The target was a bacterial addiction module antidote protein of the HigA family.

Target sequence (its residues carry no prefix): MRKIRRQPTHPGRIIQEDYLKPLSITIKTMAELVGVSRKTMSKIINGKGSVTPDMALRLSRAFDTTPDLWLNLQKNYDLWSAEKVSKEWKKVKPIPIYLLHSNGEINSEQAV

Starting antibody Fv (heavy chain H: and light chain L:, each numbered sequentially): VH: QVQLQESGPGLVKPSETLSLTCTVSGFSFTVYSDHWVRQAPGKGLEWLGVIYQDGSTSYNTPFTSRLTISVDTSKNQFSLKLSSVTAADTAVYYCARLTIRMTYHWGQGTLVTVSS VL: EIVLTQSPDFQSVTPKEKVTITCRASQSLLSSRHWYQQKPDQSPKLLIKHISQLVSGIPSRFSGSGSGTDFTLTINSLEAEDAATYYCQQLYSTSWTFGQGTKLEIK

A model of the two together, with the target as the first chain:
Amino acid sequence: MRKIRRQPTHPGRIIQEDYLKPLSITIKTMAELVGVSRKTMSKIINGKGSVTPDMALRLSRAFDTTPDLWLNLQKNYDLWSAEKVSKEWKKVKPIPIYLLHSNGEINSEQAV
Amino acid sequence: QVQLQESGPGLVKPSETLSLTCTVSGFSFTVYSDHWVRQAPGKGLEWLGVIYQDGSTSYNTPFTSRLTISVDTSKNQFSLKLSSVTAADTAVYYCARLTIRMTYHWGQGTLVTVSS
Amino acid sequence: EIVLTQSPDFQSVTPKEKVTITCRASQSLLSSRHWYQQKPDQSPKLLIKHISQLVSGIPSRFSGSGSGTDFTLTINSLEAEDAATYYCQQLYSTSWTFGQGTKLEIK
Repeated sequence: MRKIRRQPTHPGRIIQEDYLKPLSITIKTMAELVGVSRKTMSKIINGKGSVTPDMALRLSRAFDTTPDLWLNLQKNYDLWSAEKVSKEWKKVKPIPIYLLHSNGEINSEQAV
Repeated sequence: QVQLQESGPGLVKPSETLSLTCTVSGFSFTVYSDHWVRQAPGKGLEWLGVIYQDGSTSYNTPFTSRLTISVDTSKNQFSLKLSSVTAADTAVYYCARLTIRMTYHWGQGTLVTVSS
Repeated sequence: EIVLTQSPDFQSVTPKEKVTITCRASQSLLSSRHWYQQKPDQSPKLLIKHISQLVSGIPSRFSGSGSGTDFTLTINSLEAEDAATYYCQQLYSTSWTFGQGTKLEIK
């Protein structure tokens, strides 16, 4: 069960606050270090772009992390956003199952 | 592997300026920030401030009026000056380097005693 | 200004038992929250970086966790060599903040 009701932190904020500011690194310098355009890095830092698997690999090499750290942050942010913006997923009903009796009879039950 | 070593006088008189130097040697990442931390006898760790590679500094609030951190890149050194010291400034002083890999390399520490 | 409060300040523990040290921040923080071990007359030694990432060369009995304002250091099976003072640290923007320390002794 999810206990968090507020927006999860975008991985871009983690990069900015935990990596760039403690070393006084600009977005431009960070982009050069990981081999991407300043525009790409700026979008991620500002929460407008996603950390792709390729970016997660680059960040993991630069910062000595696992790629999963970055992908999990992005996944949590994206899932929260989808839950709050879209309502169509709430219309999907649980798929029903059927109870089979030991005597070979078949009865339907509401999916559990 | 990067190594840090503090040096400077172990005894400083009240009202004078405490001055320490940290010498950096060995292999180091090219992106880092350099820090001073102190520890009064029997007390916890206290962060004093940082100097960045662009020469800018940030100091812990209680020290903003007394603290100067500087760098001499030609000697691979950075320095601490703390003015108007009192007995409360008696501590072991550590230099430390934070690198792009988010690793922290500490010097061995040097005791500075403030006494008449 | 961020304050880190550790709990407990002191603990006397039996070998092989589990020890948990908690650090509470005065405001919610991101991932730059770290744990150090310091033995007498030694510089601090980094154990855990970024809440839960074990530093290379540190025994696997050490682990970290946390979210929001709280983060913890756990020693799953205490050994005699683990007698030390432990500090939590956070790094926010430019400032470093340390907890007041937790001294562990062996019974």

All structures and binding outcomes here were predicted by computation, and none was measured in an assay.

Step 1 introduced H:T30P+H:T99D. H:T30, in CDR-H1, had no consistent contact with the target, and H:T99, in CDR-H3, only grazed target L23. In a word, predicted binding was better, and the variant became the current lead. Neither new residue added a contact, and a few were lost elsewhere, including the salt bridge from H:R101 to target D64. The contacts did not explain the gain, and neither change could be credited separately.

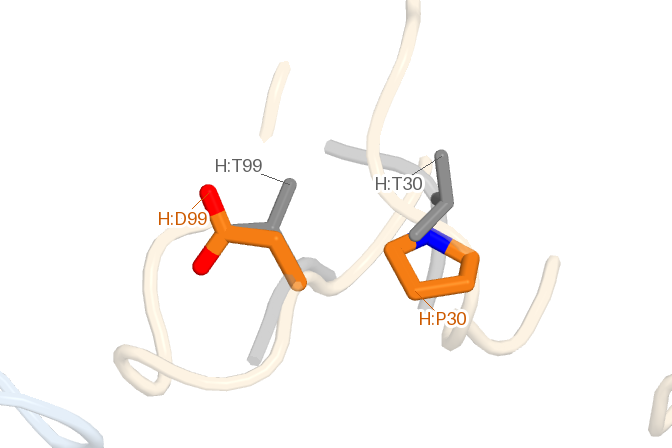
H:T30P+H:T99D, with old side chains gray and new ones orange; target residues, blue in close-ups, were too distant to draw. The close-ups each come from a single predicted structure, whose polar contacts are dashed; the description keeps to bonds found in a majority of the models.

Step 2 combined H:I100L+L:L29I. H:I100, in CDR-H3, rested against target L23 and F63, while L:L29, in CDR-L1, had no regular partner. The predicted affinity trailed that of the current lead, and the pair was dropped. H:L100 kept both contacts and also reached target A62, so the contacts offered no reason for the decline, which could have come from either change.

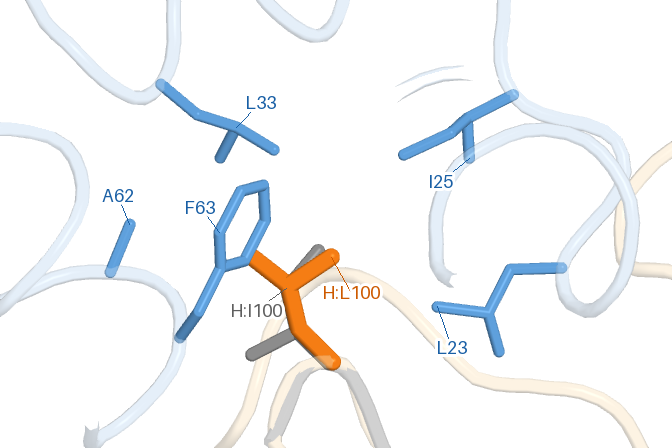
H:I100L beside target L23, I25, L33, A62 and F63.

Step 3 tested H:M102V+L:L29Y. H:M102, in CDR-H3, lay against target Y19 and L23, whereas L:L29 did not engage the target. The consequence was weakened binding in the prediction. H:V102 retained Y19 but lost L23, and L:Y29 found no partner. A short, branched valine may have filled this hydrophobic site less well than methionine, although its effect was not isolated.

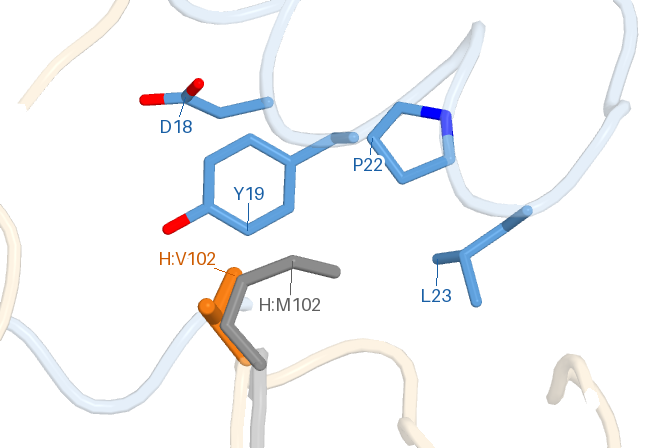
H:M102V with target D18, Y19, P22 and L23.

In step 4, the binder was altered by H:Y52W, at a CDR-H2 tyrosine that touched target L23 and S24. Its modelled grip was thereby loosened. The tryptophan kept both contacts, reached target P22 and hydrogen-bonded to its backbone. These additions did not account for the result, though the larger ring may have been harder to accommodate.

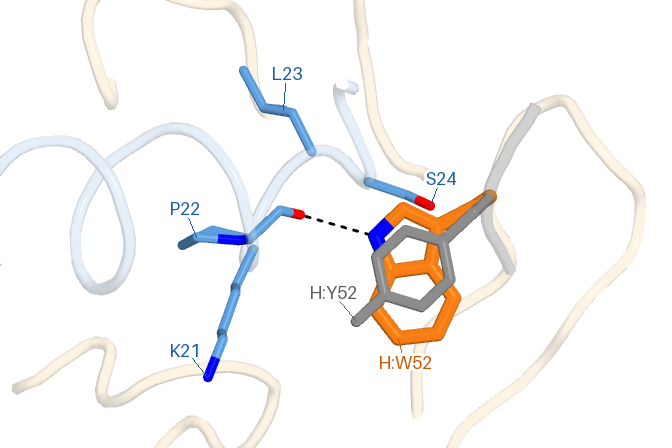
H:Y52W with target K21, P22, L23 and S24.

Step 5 paired L:L30Q+L:K49N. L:L30, in CDR-L1, brushed target I14, and the framework residue L:K49 formed a salt bridge with target D64. The variant underperformed the current lead in predicted binding. L:Q30 hydrogen-bonded to target R13, and contacts with target T66 and L69 appeared elsewhere, but L:N49 had no lasting partner. Loss of the charge pair was a plausible cause, though the glutamine could also have contributed.

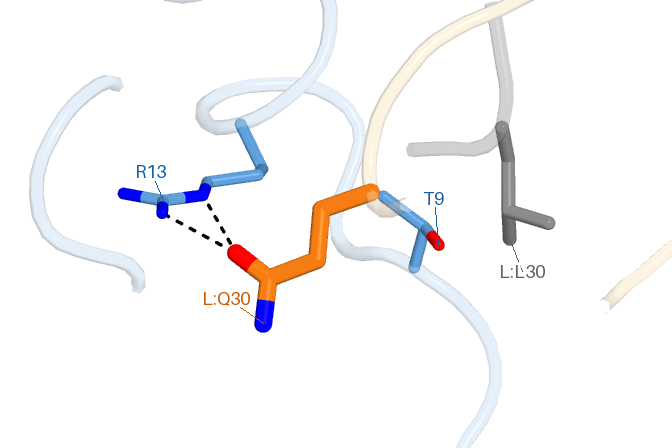
L:L30Q near target T9 and R13, with the old binder laid onto the new pose.

Step 6 made the single change L:K49E, at the same lysine that paired with target D64. The predicted result was, in short, far worse. The complex could not be modelled with confidence, so no new contacts could be assigned. Glutamate would replace attraction to D64 with repulsion, which probably explained why this decline was larger than the one seen with neutral asparagine.

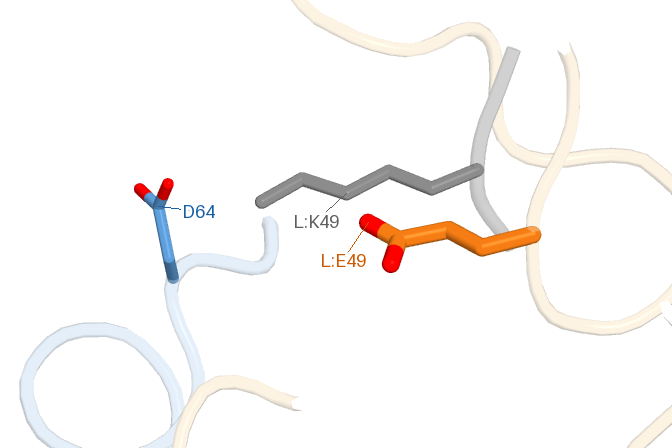
L:K49E and target D64.

Step 7 introduced H:M102F+L:Q53H. H:M102 contacted target Y19 and L23, and L:Q53, in CDR-L2, hydrogen-bonded to the backbone of target D64. The computed affinity fell short of the current lead's. H:F102 touched Y19, P22 and L23, whereas L:H53 lost the hydrogen bond and only skimmed D64. Either the missing bond or the rigidity of the phenyl ring could have been responsible.

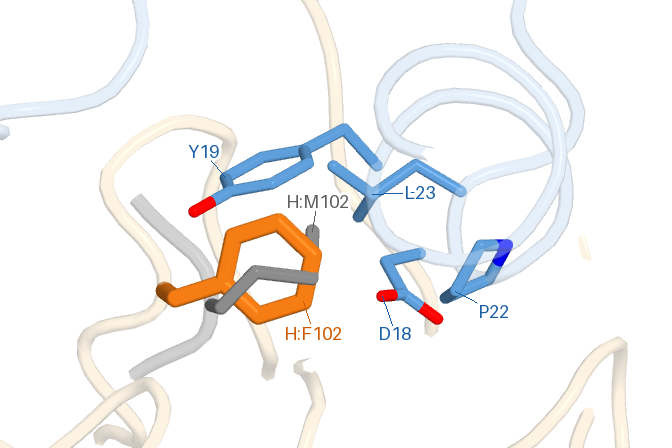
H:M102F with target D18, Y19, P22 and L23.

Step 8 tested L:L91T, at a CDR-L3 position with no persistent target contact in the current lead. The predicted consequence was strengthened binding, and the change was carried forward. The threonine did not engage the target either. Elsewhere, H:L98 regained a contact with target P22 that had lapsed in step 1, while L:H50 lost its hydrogen bond to target Y19. The benefit was probably indirect, with the smaller side chain perhaps letting neighbouring loops settle around P22.

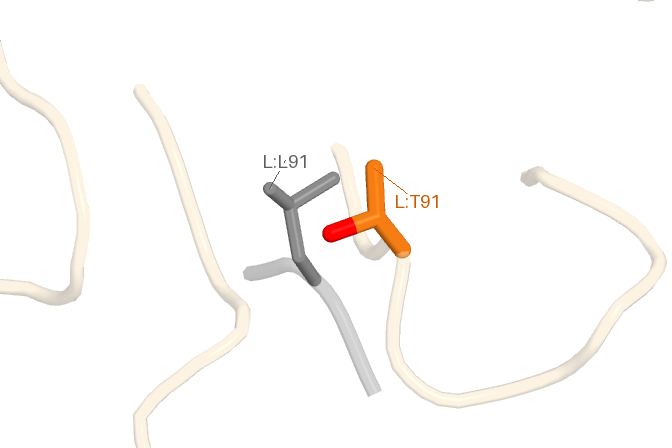
L:L91T, with no target residue close enough to draw.

In step 9, the binder received L:L30Y+L:H50F. L:L30 now lay along target R13, I14 and E17, and L:H50, in CDR-L2, sat against target D18 and Y19. The binder's predicted hold on the target slackened. L:Y30 hydrogen-bonded to R13 and kept E17 but lost I14, while L:F50 retained both of the histidine's neighbours. A ring unable to form hydrogen bonds may have suited the polar groups of D18 and Y19 poorly, but this step did not separate the two changes.

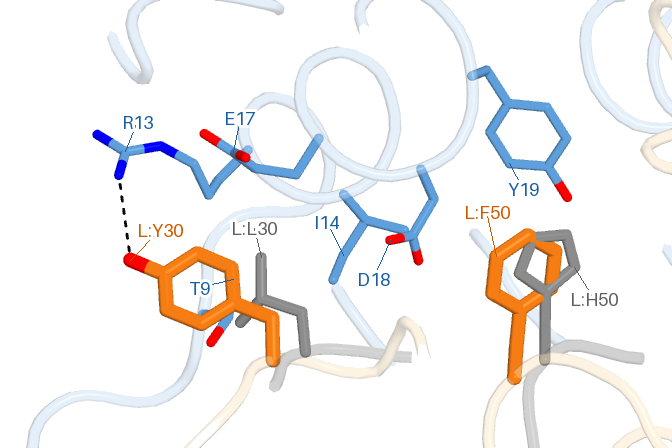
L:L30Y+L:H50F with target T9, R13, I14, E17, D18 and Y19.

Step 10 combined H:Y52N+L:L30Y, replacing the tyrosine beside target L23 and S24 and the leucine beside target R13, I14 and E17. The variant's predicted binding paralleled that of the current lead, which was retained. H:N52 gave up L23 but hydrogen-bonded to S24, and L:Y30 again bonded to R13. Elsewhere, L:K49 and L:S56 gained hydrogen bonds to the target's F63 backbone and D64, respectively, while H:S33 lost target P22 and L23, and H:L98 lost P22. The new polar contacts may have offset those losses.

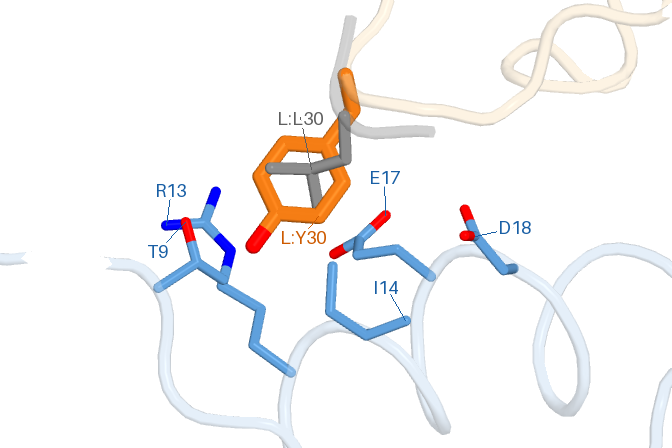
L:L30Y with target T9, R13, I14, E17 and D18.

Step 11 made the change L:S32K, at a CDR-L1 serine that hydrogen-bonded to target D18. Put briefly, predicted binding was far worse. The lysine still touched D18 but no longer bonded to it, instead forming a salt bridge with target E17 and a hydrogen bond to its backbone. L:L30 also lost its contact with E17. Although a positive charge might seem suited to this acidic patch, the close fit of a small hydroxyl group to D18 apparently mattered more.

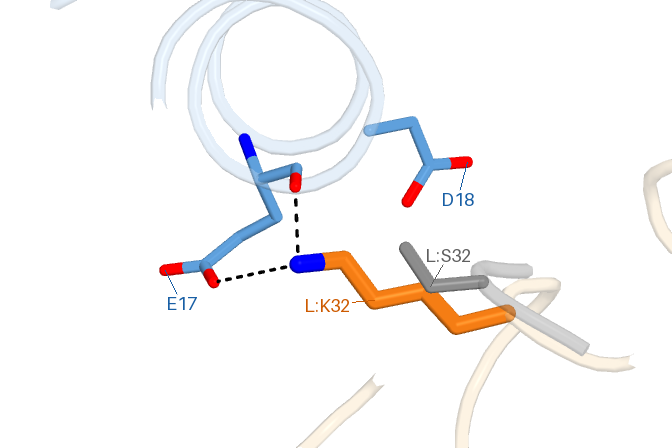
L:S32K with target E17 and D18.

Step 12 introduced H:Y104M+L:S95P, in CDR-H3 and CDR-L3, where neither original residue had a stable target contact. The predicted affinity exceeded that of the current lead, and both changes were kept. The new residues also lacked target partners, so contacts did not explain the improvement. Proline restricts the backbone and might have steadied CDR-L3, but the methionine could equally have been responsible.

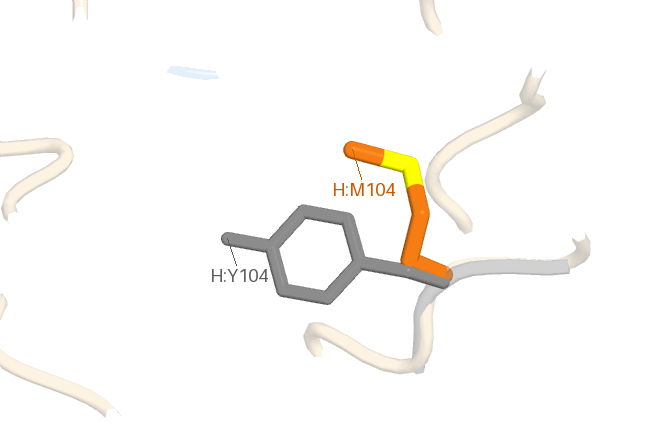
H:Y104M, with no target residue close enough to draw.

Step 13 paired H:I100L+L:W96F. H:I100 contacted target L23 and F63, and L:W96, in CDR-L3, leaned on target P22. The consequence was roughly preserved binding in the prediction, and the current lead stood. H:L100 again added target A62, L:F96 kept P22, and further contacts with target D18 and L33 appeared elsewhere. Both changes conserved hydrophobic character, which probably made them tolerable. This suggested that the decline in step 2 owed something to L:L29I or to the different sequence background.

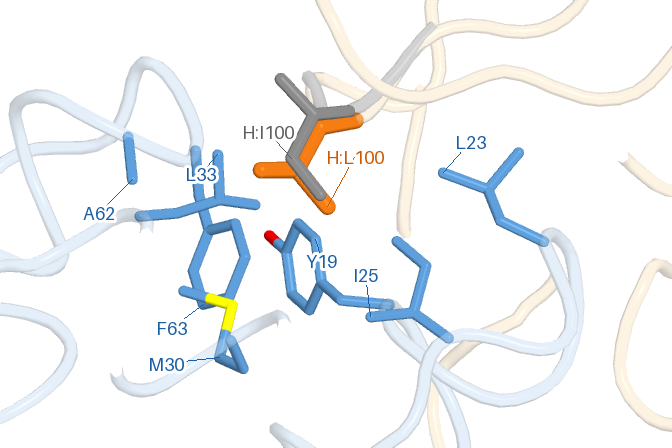
H:I100L among target Y19, L23, I25, M30, L33, A62 and F63.

In step 14, the binder was altered by L:L30Y alone, at a leucine that by then touched target T9, R13, I14 and E17. Its modelled grip stayed about as it was, and the change was not adopted. The tyrosine kept T9 and R13 and hydrogen-bonded to the latter, but lost I14 and E17, in what appeared to be an even trade. This made L:H50F the likelier source of the decline in step 9.

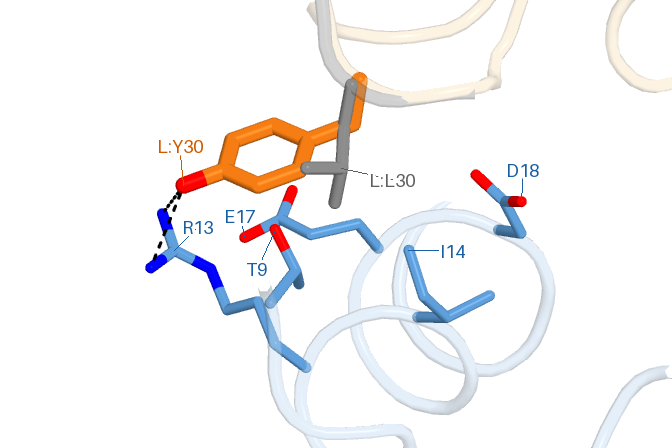
L:L30Y beside target T9, R13, I14, E17 and D18.

Step 15 tested H:L98K+L:W96F. H:L98, in CDR-H3, nestled against target P22 and L23, and L:W96 also touched P22. The variant underperformed the current lead in predicted binding by a wide margin. H:K98 kept only L23, L:F96 lost its target contact, and the hydrogen bond from H:S33 to the P22 backbone disappeared. Because L:W96F had been tolerated in step 13, the likelier cause was the lysine, whose charge would be costly to bury against a nonpolar surface.

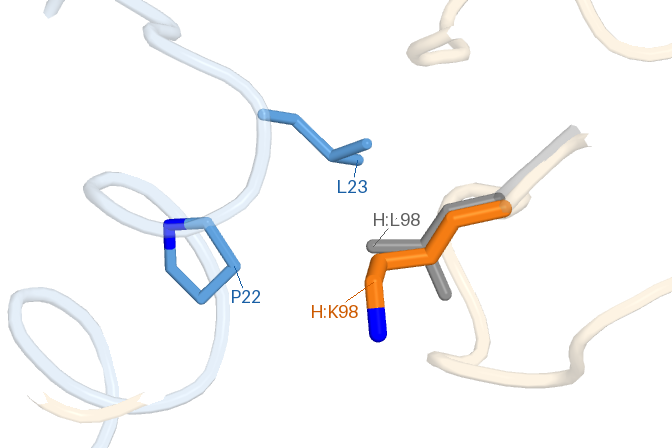
H:L98K with target P22 and L23.

Step 16 made the change H:M102L, where the methionine now spanned target Y19, P22 and L23. In a word, the predicted outcome was worse. The leucine retained Y19 and L23 but lost P22. Other contacts shifted too: H:I100 lost L23, and H:V31 exchanged target L33 for L23. Together with the valine and phenylalanine variants, this suggested that the flexible, unbranched methionine fitted the site better than the other hydrophobic shapes tried.

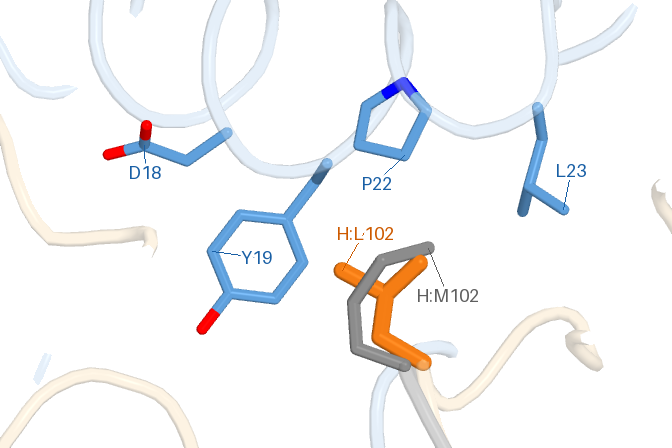
H:M102L with target D18, Y19, P22 and L23.

The best design in the series was the lead from step 12, which carried H:T30P+H:T99D+H:Y104M+L:L91T+L:S95P. Its predicted binding was far better than that of the starting Fv, and its interface was modelled with confidence.

Its sequence was: VH: QVQLQESGPGLVKPSETLSLTCTVSGFSFPVYSDHWVRQAPGKGLEWLGVIYQDGSTSYNTPFTSRLTISVDTSKNQFSLKLSSVTAADTAVYYCARLDIRMTMHWGQGTLVTVSS VL: EIVLTQSPDFQSVTPKEKVTITCRASQSLLSSRHWYQQKPDQSPKLLIKHISQLVSGIPSRFSGSGSGTDFTLTINSLEAEDAATYYCQQTYSTPWTFGQGTKLEIK

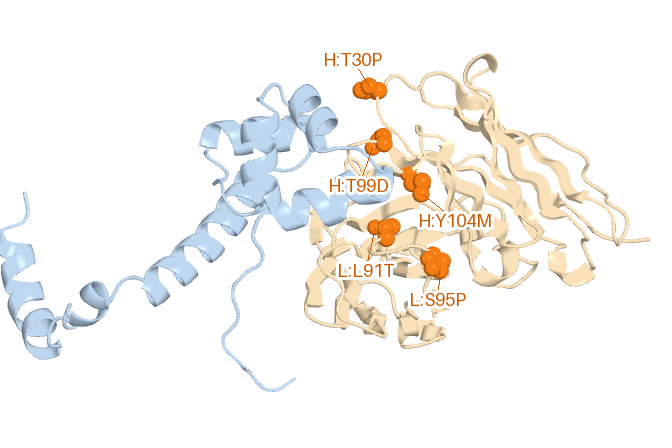
The whole final complex, with the target pale blue, the binder pale orange and side chains that differed from the start as orange spheres.

Overall, the predictions favored a hydrophobic cover over target Y19, P22, L23 and F63, supplied by H:L98, H:I100, H:M102, H:Y52 and L:W96. H:V31 extended it to target I25 and L33, and H:R101 lay against F63 and D64. Around this core they favored small hydrogen-bonding side chains, with L:S31 and L:S32 at target D18 and H:S33 at the P22 backbone, along with the polar ring of L:H50 beside D18 and Y19. The backbone of L:Y92 added a hydrogen bond to target K21. Lysine was preferred at L:49, near D64, although its salt bridge was not among the final design's contacts.

All predicted gains came from positions with little or no direct contact, and extra contacts alone did not signal improvement. Tyrosine was tolerated at L:30, alone or with H:Y52N, as was the conservative pair H:I100L+L:W96F. The predictions disfavored tryptophan at H:52 and every variant that replaced H:M102. They weighed most heavily against an acidic residue at L:49, a long basic side chain at L:32 and, with less certainty because it came in a pair, a charge at H:98.